# Designing an antibody against the β-III spectrin PH domain

The surface covered by this antibody centres on a target loop rich in lysine and arginine, with aromatic residues and an aspartate among them. A second loop and parts of the β-sheet complete the site. The target is the PH domain of human spectrin beta chain, non-erythrocytic 2.

Target sequence: QEQMEGMLCRKQEMEAFGKKAANRSWQNVYCVLRRGSLGFYKDAKAASAGVPYHGEVPVSLARAQGSVAFDYRKRKHVFKLGLQDGKEYLFQAKDEAEMSSWLRVVNAAIA

Starting antibody Fv: VH: QVQLVQSGAEVKKPGASVKVSCKGSGYTSTFYFIHWVRQAPGQRLEWIGEIIPYNGKTKYNQKFKGRVTLTVDISASTAYMELSSLRSEDTAVYYCARLSDSPLIPIIMAIWGQGTLVTVSS VL: DVVMTQSPLSLPVTPGEPASISCRSSQSLDEDGDETGLNWYLQKPGQSPQLLIYGVSNRLSGVPDRFSGSGSGTDFTLKISRVEAEDVGVYYCMQDDFDPDTFGQGTKVEIK

Predicted structure:
Amino acid sequence: QEQMEGMLCRKQEMEAFGKKAANRSWQNVYCVLRRGSLGFYKDAKAASAGVPYHGEVPVSLARAQGSVAFDYRKRKHVFKLGLQDGKEYLFQAKDEAEMSSWLRVVNAAIA
Amino acid sequence: QVQLVQSGAEVKKPGASVKVSCKGSGYTSTFYFIHWVRQAPGQRLEWIGEIIPYNGKTKYNQKFKGRVTLTVDISASTAYMELSSLRSEDTAVYYCARLSDSPLIPIIMAIWGQGTLVTVSS
Amino acid sequence: DVVMTQSPLSLPVTPGEPASISCRSSQSLDEDGDETGLNWYLQKPGQSPQLLIYGVSNRLSGVPDRFSGSGSGTDFTLKISRVEAEDVGVYYCMQDDFDPDTFGQGTKVEIK
């Protein structure tokens, strides 16, 4: 089972197929990947307490698609995650090594 | 220190092609974008296109309608812009530009080459 | 294409006095909290453009604090609190939110 957690900067682009997210700003979120799902929390403390970021339930990585966001021009070290339900996120890591590590684990968890 | 050094001035006839080079130094080969911009005499700056060295992917300003080709030779740390079917209105200074190496600055045209004058005349 | 319109196009300034340059976009650059890609460049005589301000108001490292940027939506401003001789040149606003990237006409700042 692939597992990984840590702080990323997250931007939601799409909330459904053909529908832009209502808030497309970048926000720091603590991300926890386990059992094929990605959960979002304010920080590691909130993750340990099971208190989700703004009430968000973990998103399923089933049939998701993860790739480097080469075409995102405003930040370095960004990867894109497209979900089966049409949600689309960008995540910024602190450097290229962290971005590559997240992408490897995310793609391994996609089933 | 990051620098972009461009090839020298060119004089071309209408209908010819020109290929301008942009050689980088003092930076890693993993930078994401190289942009090309031109400035005709007395006119505003005009974005031509961009290329991602990592995978060679390009995006072009539609104004050039397939006359421009951007390429990169990663082993030589050199980007190229080729503009074909030259017209007198293509007379301009052509610049390459890339992002800053600072992680705090967004990917934008922060570092510019010295410019290459391309003159198109009979 | 998003049209960027600068005002004034020529700005003669007495040294030590303030200068203000307006830039208006043909459509809003603000969308749903997204980052606003409005940038300012200076092209000094005989030189390549140099970035001054990115993301509306962020000064690039090494740019004097007499330069400031502001604005939102379609209306943006670059201010120089006290113009110095080294500030002469042509100032361009540029947007990178919409394809293709577009620049304003330029504002020539000169000492009178």
């Amino acid at each position: 089972q692939e597992q990984m957690e840590g702080m990323l900067c997250r931007k939601q682009e799409m909330e459904a197929f053909g529908k832009k997210a209502a808030n497309r700003s970048w926000q720091n979120v603590y991300c926890v990947l386990r059992r094929g799902s990605l959960g979002f929390y304010k920080d590691a403390k909130a993750a340990s307490a099971g208190v989700p970021y703004h009430g968000e339930v973990p998103v399923s990585l089933a049939r998701a698609q993860g790739s480097v966001a080469f075409d995102y021009r405003k930040r370095k070290h960004v990867f894109k995650l497209g979900l089966q339900d049409g949600k689309e996120y960008l995540f910024q890591a602190k450097d290229e090594a962290e971005m590559s590590s997240w992408l490897r684990v995310v793609n391994a968890a996609i089933a | 220190q990051v620098q972009l050094v461009q090839s020298g001035a060119e004089v071309k006839k209408p209908g010819a092609s020109v290929k301008v080079s942009c050689k980088g130094s003092g930076y890693t080969s993993t930078f994401y974008f190289i942009h090309w911009v031109r400035q005709a005499p007395g006119q505003r700056l005009e974005w031509i296109g961009e290329i991602i060295p990592y995978n060679g992917k390009t995006k072009y300003n539609q104004k050039f309608k397939g006359r421009v080709t951007l390429t990169v030779d990663i082993s030589a740390s050199t980007a190229y812009m080729e503009l074909s079917s030259l017209r007198s209105e293509d007379t301009a200074v052509y610049y390459c530009a890339r992002l800053s190496d600072s992680p705090l600055i967004p990917i934008i045209m922060a570092i510019w080459g010295q410019g290459t004058l391309v003159t198109v005349s009979s | 294409d998003v049209v960027m319109t600068q005002s004034p196009l020529s700005l003669p300034v007495t040294p030590g006095e303030p200068a203000s340059i307006s830039c208006r976009s043909s459509q809003s650059l603000d969308e749903d909290g997204d980052e606003t890609g409005l940038n300012w460049y200076l092209q000094k005589p005989g030189q390549s453009p140099q970035l001054l301000i990115y993301g509306v108001s962020n000064r690039l490292s090494g740019v004097p604090d007499r330069f400031s940027g502001s604005g939102s939506g379609t209306d943006f401003t670059l201010k120089i609190s006290r113009v110095e001789a080294e500030d002469v040149g042509v100032y361009y606003c540029m947007q990178d939110d919409f394809d293709p990237d577009t620049f304003g006409q330029g504002t020539k700042v000169e000492i009178k």

HC and LC mark the antibody's heavy and light chains, numbered sequentially rather than by an antibody scheme. Every structure and binding outcome here is computed, and none is measured. Each mutant is built on and compared with the template, the best design so far. The first template is the starting Fv, which has no reliable docking position.

## Mutant 1

With HC p.His35Tyr/p.Lys59Asp, the modelled interface improves. A defined complex appears, in which Tyr35 of CDR-H1 grazes target Arg73, while Asp59 of CDR-H2 makes no lasting contact. Reversing a positive charge may suit this basic surface, but neither substitution is tested alone. Both enter the template.

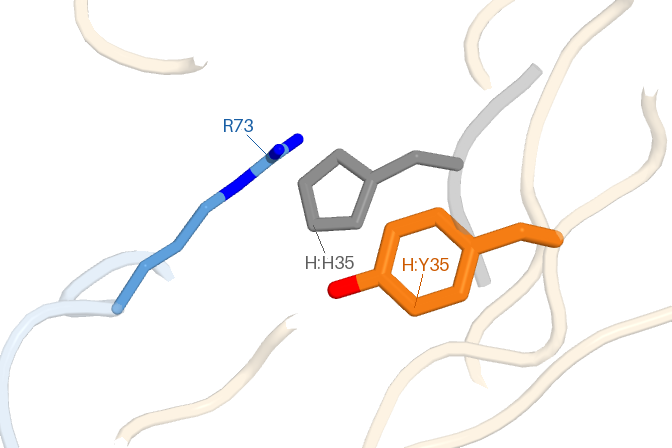
HC p.His35Tyr beside target Arg73, with the old side chain gray, the new one orange and the target blue. Only one of the repeated predictions is pictured each time, with dashes for its possible hydrogen bonds; the text goes by what most predictions agree on, which may be fewer bonds.

## Mutant 2

HC p.Phe31Lys/p.Asp101Gln/p.Pro106Glu with LC p.Gly37Gln is predicted to be harmful. In the template, HC Phe31 rests against target Val68, Phe70, Glu96 and Met99, and HC Pro106 against target Lys74. HC Asp101 and LC Gly37 brush target Lys76 and Lys74, respectively. The mutant cannot be placed reliably, so the responsible substitution is unclear. The template stays.

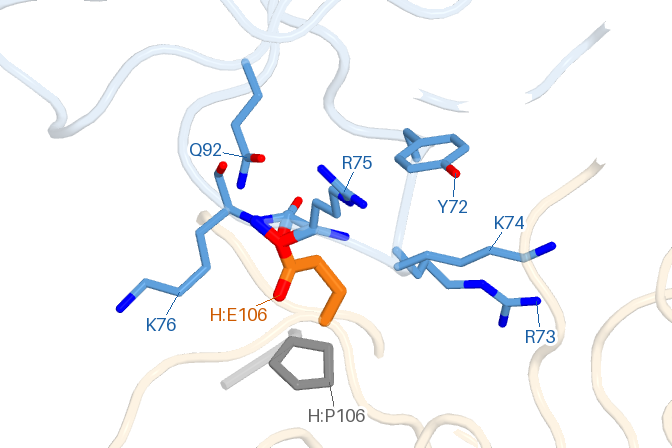
HC p.Pro106Glu with target Tyr72 through Lys76 and Gln92.

## Mutant 3

Predicted binding is greatly reduced by HC p.Phe31Asp/p.Ile52Phe. Both original side chains lie against target Phe70. One becomes small and charged, the other bulkier, and no dependable complex remains. Disturbed nonpolar packing is a plausible cause, at least in this template, which is retained.

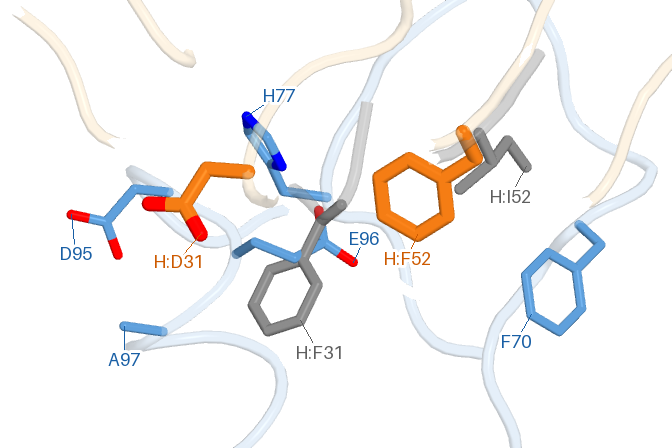
HC p.Phe31Asp/p.Ile52Phe, with the old binder overlaid on the new pose, near target Phe70, His77 and Glu96.

## Mutant 4

The modelled interface deteriorates with HC p.Leu104Pro/p.Pro106Ala. In the template's CDR-H3, Leu104 has no persistent partner and Pro106 leans on target Lys74. Moving a proline changes where the backbone is restrained, but the mutant's placement is too uncertain to show the consequences. It is set aside.

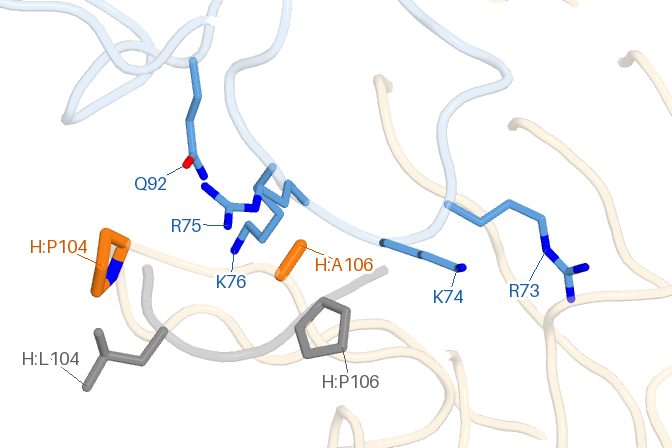
HC p.Leu104Pro/p.Pro106Ala with target Arg73 through Lys76 and Gln92.

## Mutant 5

HC p.Phe31Asp/p.Leu104Pro/p.Pro106Ile with LC p.Glu31Asp is predicted to be very harmful. It removes the HC Phe31 ring from the patch around target Phe70 and alters HC Pro106 and LC Glu31, both neighbours of target Lys74. No trustworthy complex emerges to separate these effects, and the template stands.

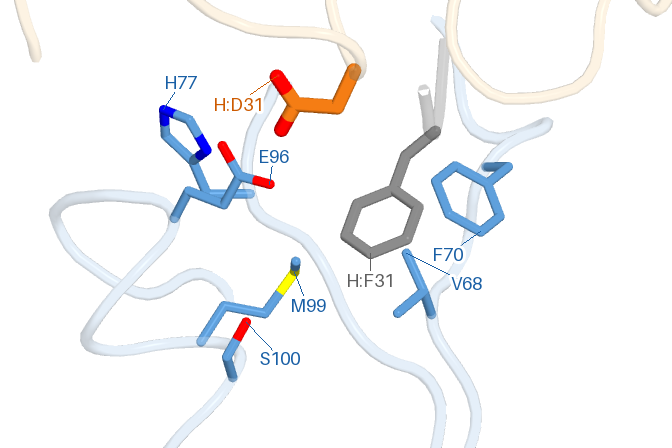
HC p.Phe31Asp with target Val68, Phe70, Glu96 and Met99.

## Mutant 6

With HC p.Leu99Glu/p.Leu104Pro/p.Pro106Ala/p.Ile108Ser, predicted binding is improved. HC Glu99 keeps the leucine's contact with target Lys76 and adds a salt bridge. HC Pro104 now lies against target Arg75, its backbone hydrogen-bonding to target Gln92. HC Ala106 pairs backbone to backbone with target Lys74 and nestles along Lys74, Arg75 and Lys76. HC Ser108 just reaches target Arg73.

Elsewhere, HC Phe31 gains a backbone hydrogen bond to target Lys76 as HC Ser100 and Ser102 lose theirs. Since the substitutions at HC 104 and 106 are unfavorable by themselves in mutant 4, Glu99, Ser108 or both make the difference, plausibly through the salt bridge. All four are carried forward.

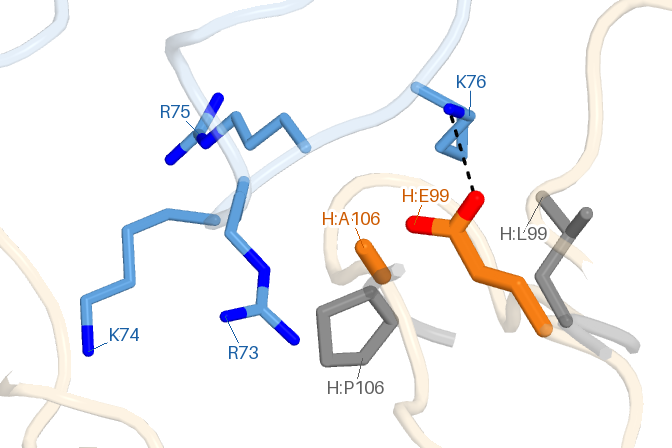
HC p.Leu99Glu/p.Pro106Ala with target Arg73 through Lys76.

## Mutant 7

HC p.Phe31Asp/p.Pro104Phe/p.Ala106Ile with LC p.Asp101Tyr reduces predicted binding. HC Asp31 gives up the ring's packing and sits near target Glu96, a like charge. Other contacts look favorable: HC Phe104 reaches target Lys94, HC Ile106 preserves the backbone bond to target Lys74, and LC Tyr101 hydrogen-bonds to target Arg73. Repulsion in this particular arrangement may outweigh those gains. The template is kept.

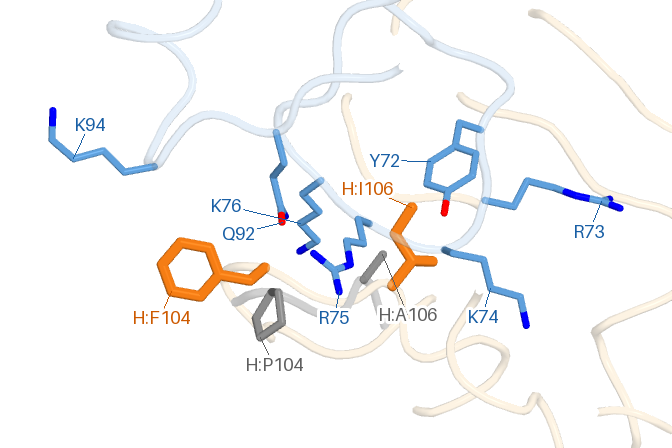
HC p.Pro104Phe/p.Ala106Ile with target Tyr72 through Lys76, Gln92 and Lys94.

## Mutant 8

The modelled interface deteriorates slightly with HC p.Tyr54Arg/p.Asp59Lys. HC position 54 trades aromatic contact with target Phe70 for a salt bridge to target Glu96, while HC Phe31 loses touch with target Phe70 and Met99. HC position 59 still has no stable partner. The new ion pair may not quite repay the lost packing, and neither substitution is adopted.

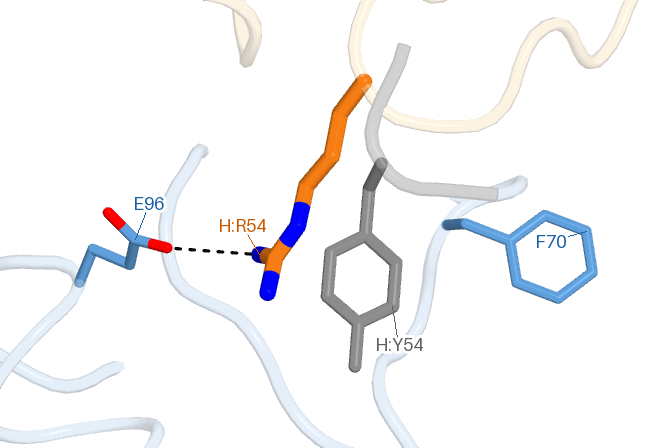
HC p.Tyr54Arg with target Phe70 and Glu96.

## Mutant 9

Predicted binding is essentially unchanged by HC p.Phe31Tyr/p.Phe33Tyr/p.Tyr35His/p.Pro104Gly. HC Tyr31 still meets target Phe70 and Glu96, though not Val68 or Met99. HC Tyr33 settles against target Arg73, which HC His35 skims as the tyrosine did. HC Gly104 loses contact with target Arg75, but its backbone bonds to target Lys76 and Gln92. Gains and losses appear to balance, and the template remains.

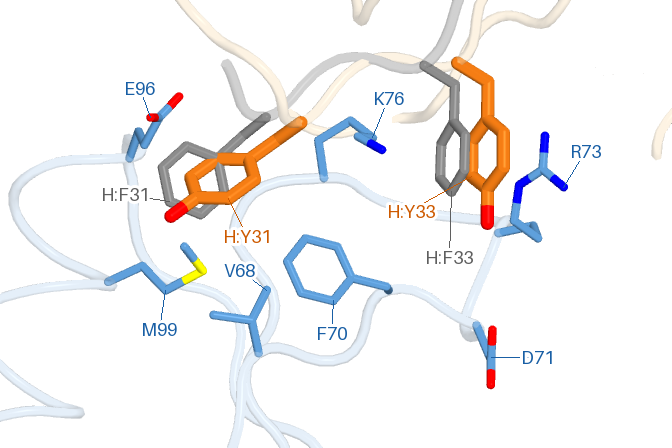
HC p.Phe31Tyr/p.Phe33Tyr with target Phe70, Arg73, Lys76 and Glu96.

## Mutant 10

For HC p.Phe31Asp/p.Tyr54Arg/p.Pro104Trp with LC p.Leu60Phe, the modelled interface deteriorates sharply. The HC rings at 31 and 54, both against target Phe70, go together, and a bulky tryptophan replaces the proline beside target Arg75. LC Leu60 has no regular contact to lose. Uncovering Phe70 may contribute, but the docking is too uncertain to tell. Nothing is kept.

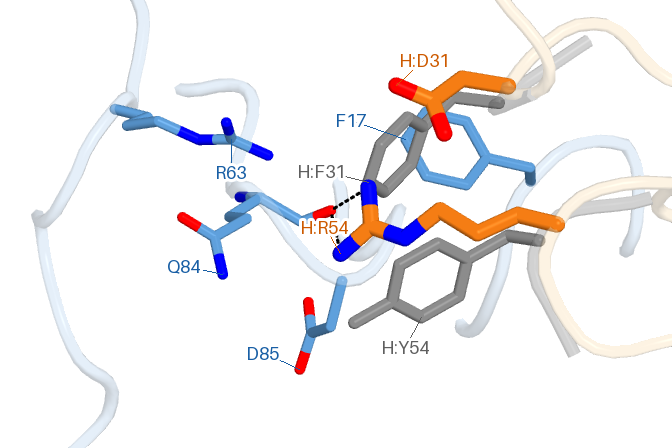
HC p.Phe31Asp/p.Tyr54Arg, with the old binder overlaid on the new pose, alongside target Phe17, Arg63, Gln84 and Asp85.

## Mutant 11

HC p.Tyr32Asn/p.Pro104Tyr/p.Ala106Trp with LC p.Glu31Tyr is predicted to be strongly harmful. All the replaced residues lie along target Lys74 to Lys76. Large rings may crowd this close fit, particularly at HC 106, and an acid beside Lys74 disappears. The mutant finds no convincing position and is dropped.

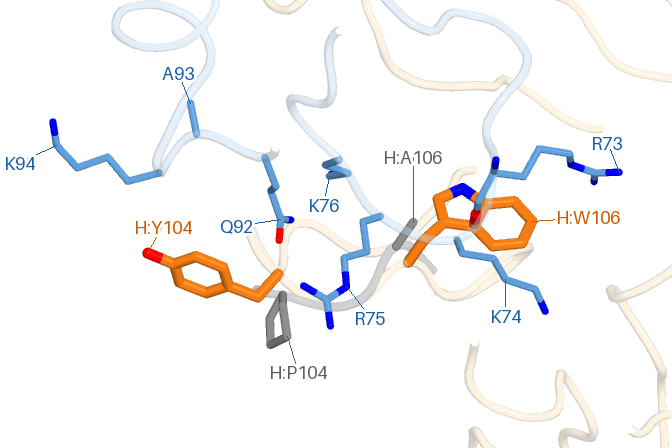
HC p.Pro104Tyr/p.Ala106Trp with target Arg73 through Lys76 and Gln92 through Lys94.

## Mutant 12

With HC p.Ser100Glu and LC p.Gly37Trp, predicted binding is much reduced. HC Glu100 loses the serine's light touch on target Lys76, so the added acid has no partner. LC Trp37 presses against target Lys74, while HC Ala106 loses its packing there and HC Tyr32 and Ile52 part from target Lys76 and Phe70. The tryptophan may displace its neighbours, despite a new salt bridge from LC Asp96 to target Arg73. The template holds.

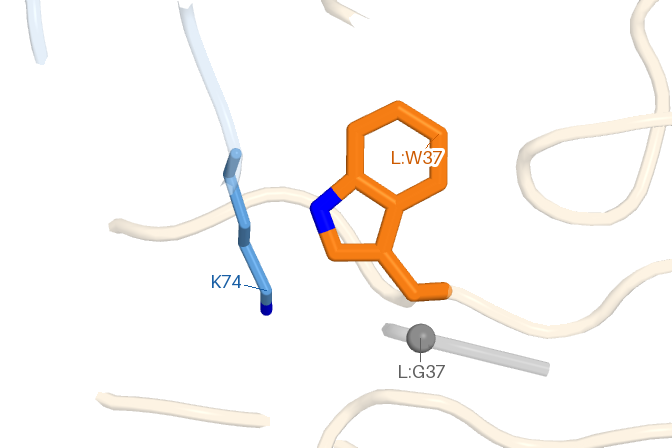
LC p.Gly37Trp beside target Lys74.

## Mutant 13

HC p.Phe31Asp/p.Ile52Phe with LC p.Glu31Asp/p.Asp101Tyr is predicted to be helpful. HC Asp31 loses the ring's packing but keeps the backbone bond to target Lys76. HC Phe52 takes over the isoleucine's contact with target Phe70, now as an aromatic partner. LC Asp31 eases away from target Lys74, LC Tyr101 grazes target Arg73, and LC Asp32 gains contact with target Arg24.

These contacts do not clearly explain the gain. The same HC pair fares very poorly in mutant 3, so the remodelled CDR-H3 or the LC substitutions presumably change its effect. This mutant becomes the template.

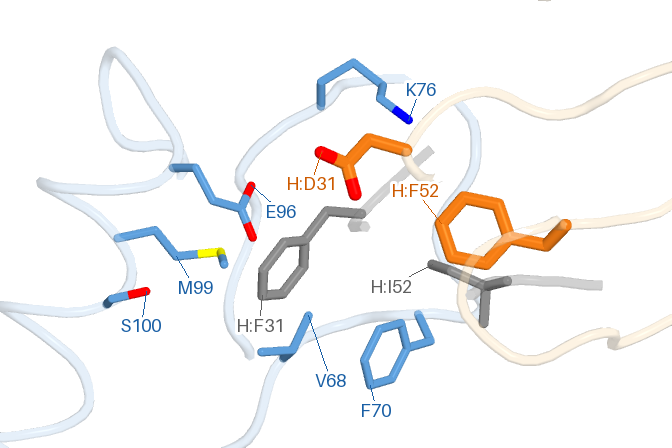
HC p.Phe31Asp/p.Ile52Phe with target Val68, Phe70, Lys76, Glu96 and Met99.

## Mutant 14

The modelled interface deteriorates severely with HC p.Lys57Arg/p.Asp101Arg and LC p.Gly33Thr/p.Asp34Ile. In the template, LC Asp34 hydrogen-bonds to target Trp26 and Tyr72, which an isoleucine side chain cannot do, and LC Gly33 skirts target Arg24 to Trp26. HC Lys57 forms a salt bridge with target Asp71, and HC Asp101 adjoins target Lys76, where arginine could be repelled. With no reliable complex, the cause stays unresolved. The template is retained.

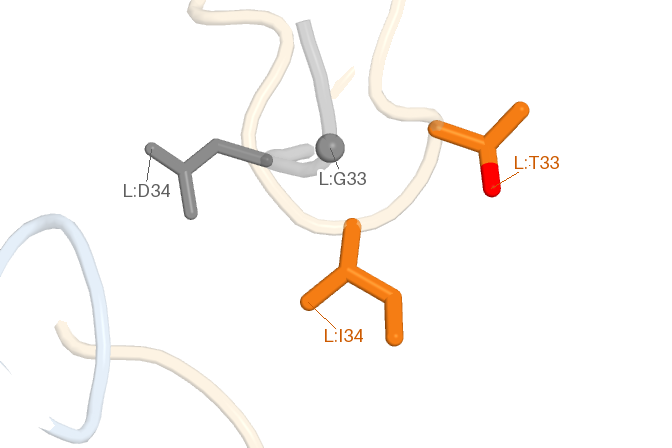
LC p.Gly33Thr/p.Asp34Ile, with the old binder overlaid on the new pose and no target residue near enough to draw.

## Mutant 15

HC p.Tyr54Arg/p.Pro103Tyr is predicted to be harmless, with no clear benefit. HC Arg54 maintains contact with target Phe70, and HC Tyr103 reaches target Gln92 and Lys94, unlike the proline. Meanwhile, HC Tyr35 loses a hydrogen bond to target Arg73, and CDR-H3 loses some packing against target Arg75 and Lys76. The changes seem to cancel, and the template stays.

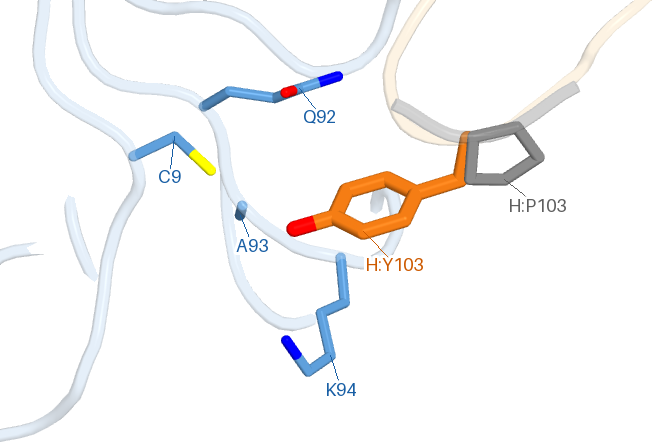
HC p.Pro103Tyr with target Cys9, Gln92, Ala93 and Lys94.

## What the target asks of a binder

The best design is mutant 13, which includes the substitutions of mutants 1 and 6. Its predicted binding is far better than that of the starting Fv, although confidence in the interface is only moderate.

Final sequence: VH: QVQLVQSGAEVKKPGASVKVSCKGSGYTSTDYFIYWVRQAPGQRLEWIGEIFPYNGKTDYNQKFKGRVTLTVDISASTAYMELSSLRSEDTAVYYCARESDSPPIAISMAIWGQGTLVTVSS VL: DVVMTQSPLSLPVTPGEPASISCRSSQSLDDDGDETGLNWYLQKPGQSPQLLIYGVSNRLSGVPDRFSGSGSGTDFTLKISRVEAEDVGVYYCMQDDFDPYTFGQGTKVEIK

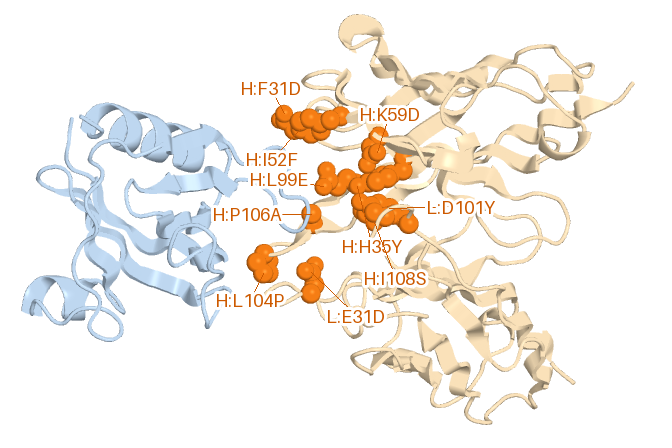
The final complex, with the target pale blue, the binder pale orange and side chains that differ from the start as orange spheres.

The predictions favor acids placed directly opposite the target's basic residues: HC Glu50 at Arg73, HC Glu99 at Lys76, LC Asp97 at Lys74, LC Glu35 at Arg75 and LC Asp32 at Arg24. HC Lys57 answers target Asp71, and LC Asp34 supplies hydrogen bonds to target Trp26 and Tyr72.

Aromatic side chains provide much of the modelled packing, with HC Phe52 and Tyr54 on target Phe70, HC Tyr32 on target Lys76, and HC Phe33 on target Arg73, to which HC Tyr35 hydrogen-bonds. Compact residues at HC 104 and 106 accompany backbone bonds to target Gln92 and Lys74.

The predictions argue against tryptophan at HC 104, HC 106 or LC 37, and against removing the acids at LC 34 and HC 101, although each is tested only alongside other substitutions. They also favor judging substitutions in context, since a pair that sets one design back can be part of an improvement in another.